# Two Helices Against a Methionine-Rich Surface

A methionine, flexible and oily, sits where a loop turns into a helix on the target, a bacterial CENP-V/GFA domain-containing protein. A 66-residue minibinder was modelled against this surface. Every structure and binding outcome described here was computed, not measured.

Target: MTDWKLPWKASCLCGGVQMKISAPPMVTMVCHCRGCQKLTSGPYSLSMFLPDAGFEVTSGEPVIGALKGEHKHFYCPDCLSWLFTRPAGMDMVNLRSTMLDNAAWAAPIMETGTATRLPFAQTGAEFSYEGFPEMSDFPMIMQAFADHGARPDNS

Starting binder: NKKIEALKAEFEKFLKLSAKFLKRLKALEKAGKAPPQSAKAFEIFKRSMHNIYLKRLRKLEEEEEQ

Structure prediction before any mutation:
Amino acid sequence: MTDWKLPWKASCLCGGVQMKISAPPMVTMVCHCRGCQKLTSGPYSLSMFLPDAGFEVTSGEPVIGALKGEHKHFYCPDCLSWLFTRPAGMDMVNLRSTMLDNAAWAAPIMETGTATRLPFAQTGAEFSYEGFPEMSDFPMIMQAFADHGARPDNS
Amino acid sequence: NKKIEALKAEFEKFLKLSAKFLKRLKALEKAGKAPPQSAKAFEIFKRSMHNIYLKRLRKLEEEEEQ
């Protein structure tokens, strides 16, 4: 039996958007950038990086919000929960981890945007970047996640 | 032309490290220590990064021609 206990359910605050996750994440991460702080009204965004084929909106119709750009940020149109991002040019989804019914396990292995990190926002991430990782950093980070990254409890 | 050379060097490093990680993922899948299709998921990510690299390279080459 796998450690992942897939599939998972996720939803917005009001329940109007429902999502299903059927593949394990490749990375769990935090971004401390000022944009993420403003979008979350919190110290950072917490997310996990999924193949698109492992992610499905099963009910409701998310809308694109925030700053319009290459990355598409999706929200519940009613409660305005920030649900996921589709990065430009990738067949990947960056799910906001706290939309999961159970997110308590999802500690980040990596943090980005530490140049603007609030000093009291300690994450325990193994890899820290003032900005964003280089392309060549990702195989290393993903290997570390595959080897010893966070996993759901079996209990 | 230093930007083009730096981008190419970064992508070559990405490819080398990706090949090493992909080999490890396939071994982990075969041993039952990684979920099925972990290697396939990484191949999709790798393809996406290749496309991003090509777009960045084309943009820099266009800038050099001007």

The binder's first helix lay along the target helix spanning M135 to D147, while its second covered target M26, F49, M90 and M92. Substitutions always refer to the binder, and each candidate was built from the best design so far.

## 1. F14V, R24N, A41W and F45M

This candidate's predicted grip was far looser than before, and no reliable complex emerged. Binder F14 had covered target M135 and P139, and F45 had filled a hydrophobic patch. Losing both rings was a plausible cause, though all four substitutions changed the interface.

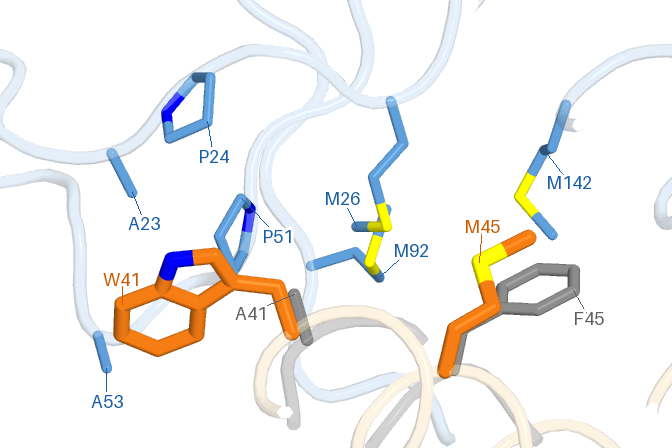
F45M and A41W near target M26, P51 and M142, with old side chains gray, new ones orange and target residues blue. Each close-up shows one of several predicted models, with close polar atoms joined by dashes; a bond that most other predictions lack is treated as absent in the text.

## 2. I52V

With I52V introduced, the modelled complex was about as tight. The smaller valine left target M90 but kept M135, which binder R56 now also met.

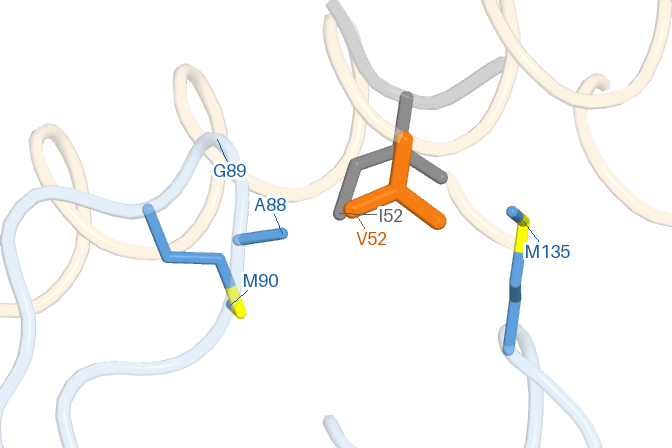
I52V beside target M90 and M135.

## 3. S18A, A34V, R56K and E65A

These substitutions came out level with the best design so far in predicted binding. All were peripheral: position 18 only grazed target P139, position 56 lost a faint touch on M135, and the others had no lasting partner.

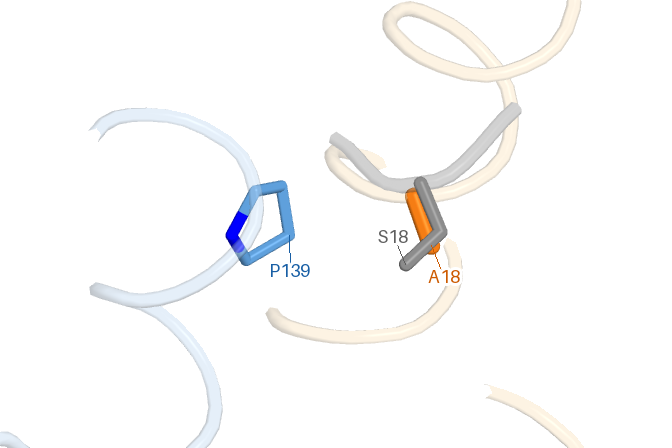
S18A beside target P139.

## 4. N51R

N51R yielded a binder expected to grip just as firmly. Unlike asparagine, arginine reached the target, forming a salt bridge with D91 and a hydrogen bond to the G89 backbone. Exposure to water may have made these bonds worth little.

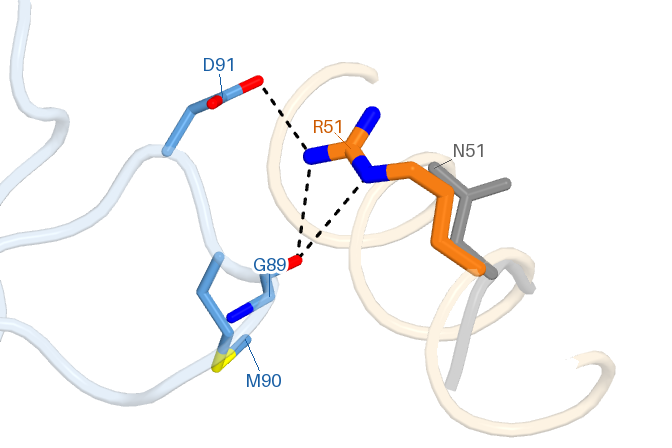
N51R near target G89 and D91.

## 5. E10D

E10D helped predicted binding and became part of the best design so far. Aspartate kept the glutamate's hydrogen bonds to target S136 and the backbone of M135 and S136, but no longer pressed against the like-charged E134, though it remained near. A carboxylate suits the exposed amide groups at a helix's start, and the shorter side chain probably capped them with less strain.

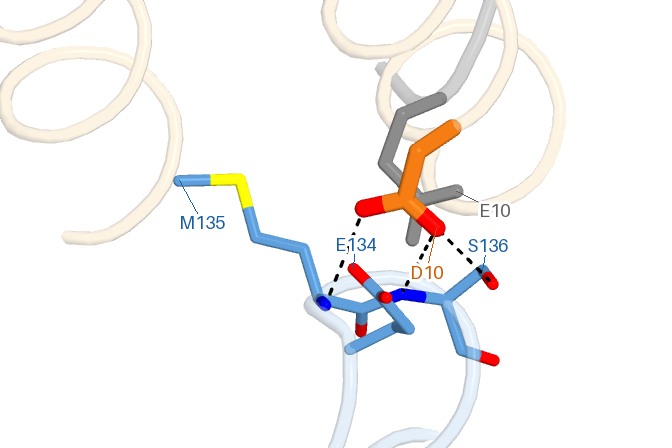
E10D beside target E134, M135 and S136.

## 6. P35N, F45L, S48R and I52V

Engineered into the best design so far, this set preserved predicted binding. Binder L45 held target F49 and M142 but lost M90 and F138, N35 lost W4, and V52 only brushed M90. Binder R48 gained a salt bridge with target D91, so gains may have offset losses.

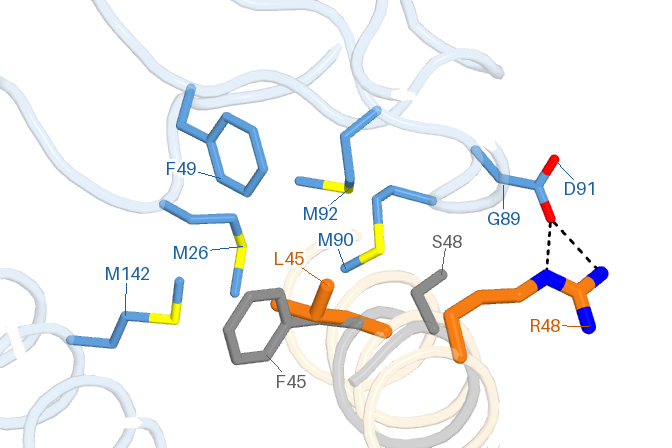
F45L and S48R near target F49, D91 and M142.

## 7. L17G, S18A, L28K and P35D

This candidate's modelled grip was tighter, making it the best design so far, with all four substitutions carried forward. Binder K28 formed a salt bridge with target D147, where leucine had found no partner, and binder Q37 settled against target S22, A23 and P24. Meanwhile G17 largely withdrew from target P139, A18 still skimmed it, and D35 kept P24 but lost W4. No single substitution could be credited.

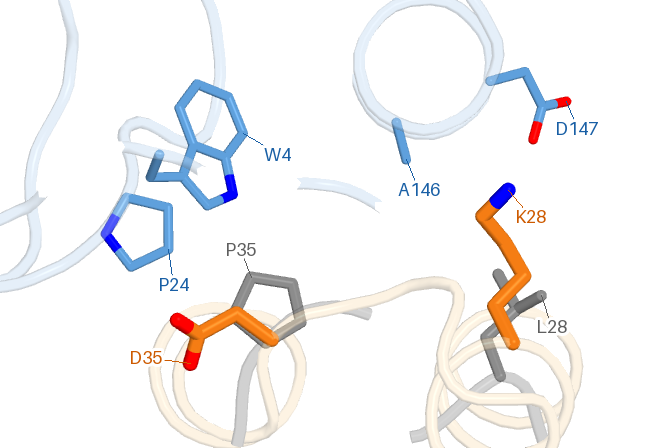
P35D and L28K near target W4, P24 and D147.

## 8. K33E, F45N, M49Q and R56K

With these substitutions, the predicted complex was weaker. The small, polar binder N45 scarcely reached the hydrophobic patch that phenylalanine had filled, the likeliest cause. Binder Q49 still met target M135, and the other two positions had been marginal.

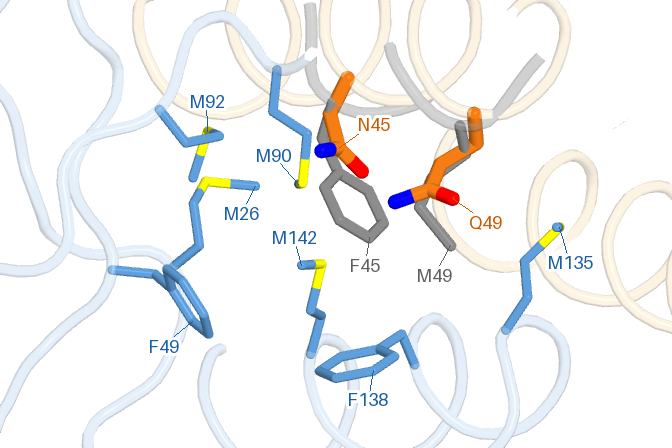
F45N and M49Q near target M90, M135 and M142.

## 9. D10Y

D10Y fell far behind the best design so far in computed binding. Tyrosine removed the charge repulsion with target E134 and hydrogen-bonded to it, but lost both the side chain and backbone bonds to S136. Capping the helix apparently mattered more than relieving repulsion.

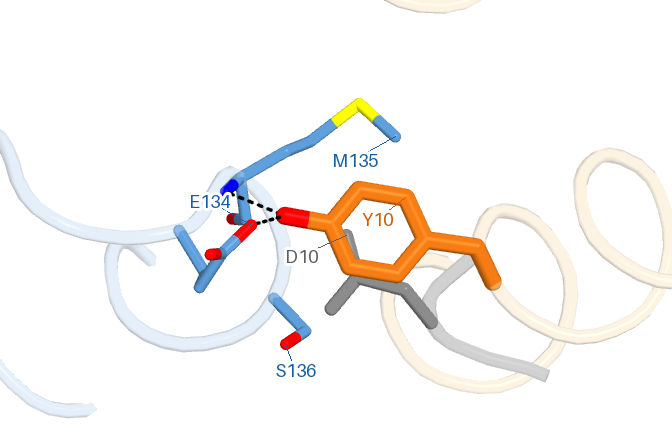
D10Y beside target E134, M135 and S136.

## 10. F14I

F14I yielded a binder predicted to grip far less firmly. Isoleucine still touched target M135 and S136 but missed P139. The binder shifted, and its D10 lost the backbone hydrogen bonds. The flat ring had probably braced the helices in a way that a branched side chain could not.

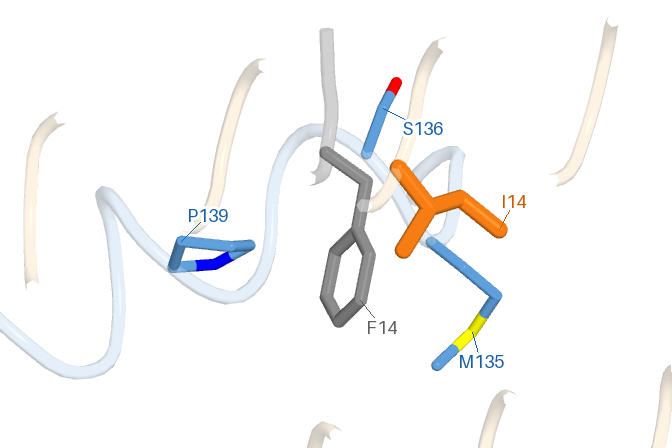
F14I beside target M135, S136 and P139.

## 11. N51R

Evaluated on the current background, N51R neither helped nor hurt predicted binding. Arginine again bonded to target G89 and D91, but binder R47 lost its own bridge to D91, suggesting a simple exchange of partners.

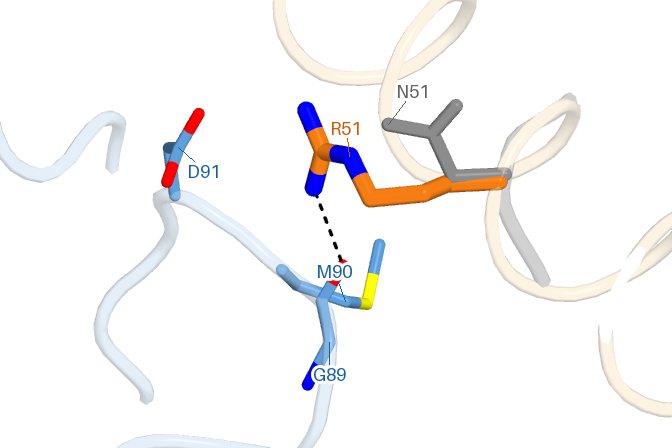
N51R near target G89 and D91.

## 12. R24M, F45W, Y53L and R56K

These substitutions greatly loosened modelled binding. The bulkier binder W45 lost target M26, F49 and M90, and L53 lost M135. Target D147 lost its salt bridges from binder positions 24 and 28, and the helix cap frayed. The damage was too widespread to assign to one change.

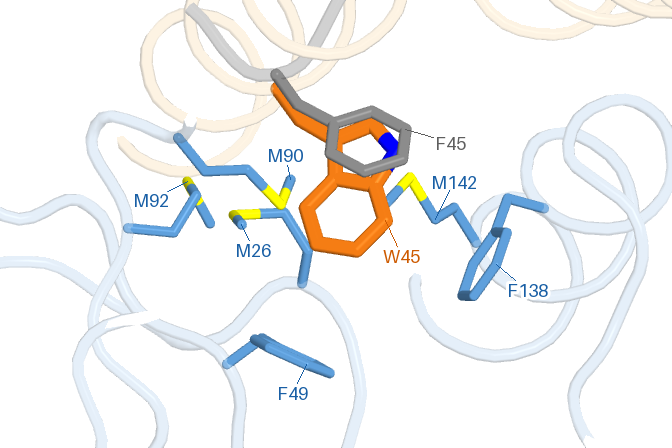
F45W among target M26, F49, M90 and F138.

## 13. F14Q, F42W, F45M and M49V

This candidate's expected grip was far looser, and its placement was uncertain. All four original residues had made hydrophobic contacts, including binder F42 with target M26 and M142. Given the result for F14I, losing that ring alone might have sufficed.

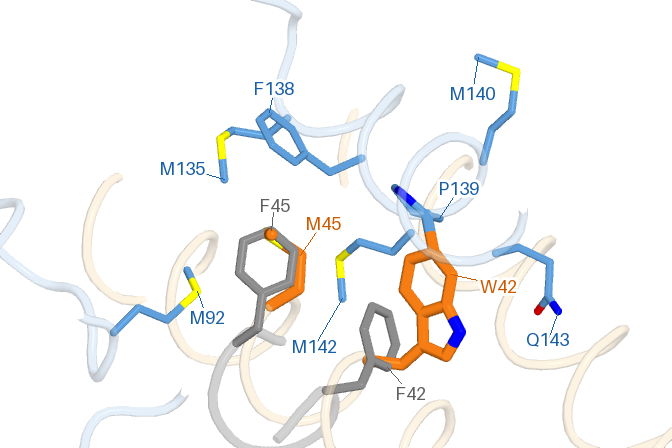
F45M and F42W near target F138 and M142.

## 14. D10V, A18W, D35E and R56W

With this set, the predicted complex was far weaker and had no dependable arrangement. Valine's side chain cannot accept the hydrogen bonds that binder D10 received from target M135 and S136, although the added tryptophans may also have interfered.

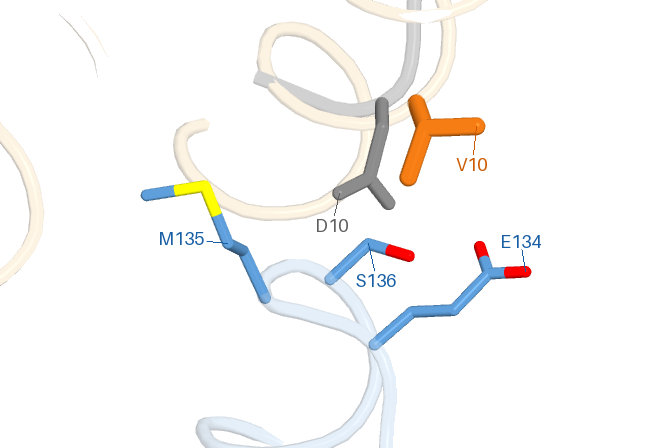
D10V near target E134, M135 and S136, with the variant laid onto the earlier design's pose.

## 15. R24Y, K33M, M49L and Y53R

This candidate trailed the best design so far by a wide margin in predicted binding. Binder Y24 hydrogen-bonded to target D147, but the salt bridges from positions 24 and 28 vanished. Binder L49 kept target M135, R53 lost it, and M33 left the target's N-terminus. Lost charge pairing and reduced methionine cover may both have contributed.

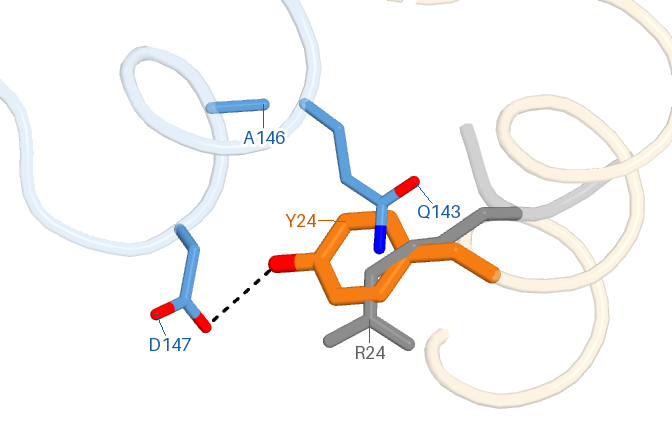
R24Y beside target Q143, A146 and D147.

## 16. I52V

On this background, I52V yielded a binder computed to grip just as firmly. Valine traded target M90 for M135, while binder M49 took up M90, apparently compensating.

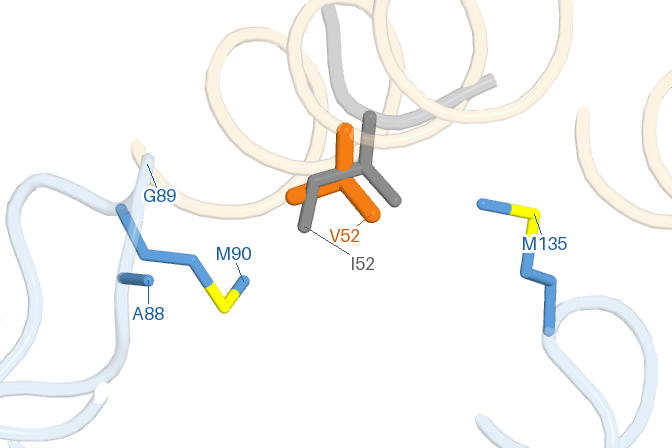
I52V beside target M90 and M135.

## 17. F14S, R24Y, F45W and Y53L

Together, these substitutions badly hurt predicted binding. Binder S14 retained only target S136, L53 lost M135, and W45 reached P139 while abandoning M26, F49 and M90. Target D147 again lost its salt bridges. Several anchors seemed to fail at once.

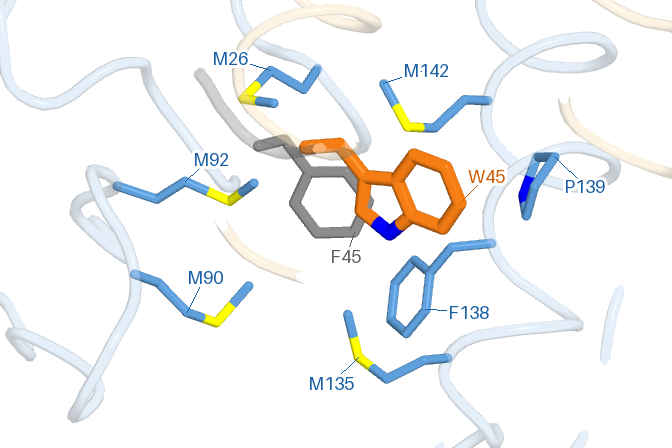
F45W among target M26, M90, F138 and P139.

## 18. K13L, K28W, F45Y and S48Y

This set sharply loosened modelled binding. Binder W28 replaced a salt bridge to target D147 with mere contact, Y48 lost the hydrogen bond to D91's backbone, and L13 drew back from S136. Binder Y45 kept most of its hydrophobic neighbours, though burying a hydroxyl among them may have been costly.

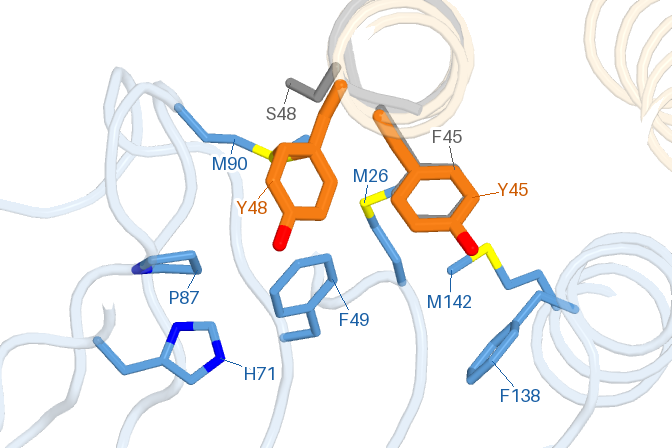
F45Y and S48Y near target F49, P87 and M90.

## 19. I44T

The I44T variant's predicted grip was essentially unchanged. Isoleucine had rested against target D91, whereas threonine only brushed D91 and M92, suggesting that this rim contact contributed little.

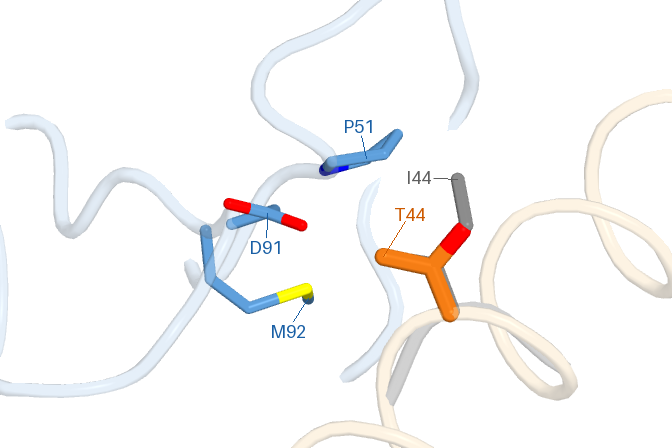
I44T near target D91 and M92.

## What the target wanted

The best design overall was candidate 7, which carried E10D, L17G, S18A, L28K and P35D. It had a confidently modelled interface and was predicted to bind better than the starting design.

Final binder: NKKIEALKADFEKFLKGAAKFLKRLKAKEKAGKADPQSAKAFEIFKRSMHNIYLKRLRKLEEEEEQ

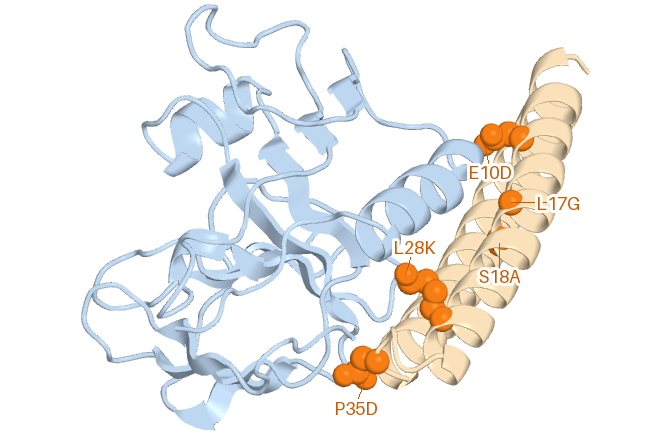
The final complex, with the target pale blue, the binder pale orange and the changed side chains as orange spheres.

The clearest evidence came from binder positions 10 and 14, each changed alone. The predictions favored a short carboxylate at 10, capping the target helix at M135 and S136, and phenylalanine at 14, spanning M135 to P139. Tyrosine at the former and isoleucine at the latter were changes to avoid.

Combined substitutions gave more tentative guidance. The models favored phenylalanine at binder position 45, amid target M26, F49, M90, M92, F138 and M142. Leucine was tolerated in one combination, whereas methionine, asparagine, tyrosine and tryptophan appeared only in poorer candidates. They also favored positive charges at binder positions 24 and 28, facing target D147, and keeping binder Y53 against target M135.

Binder F21 and F42 completed the hydrophobic face over target M142, though neither was varied alone. At the rim, binder positions 44 and 52 accepted smaller side chains, and another arginine directed at target D91 brought no predicted gain.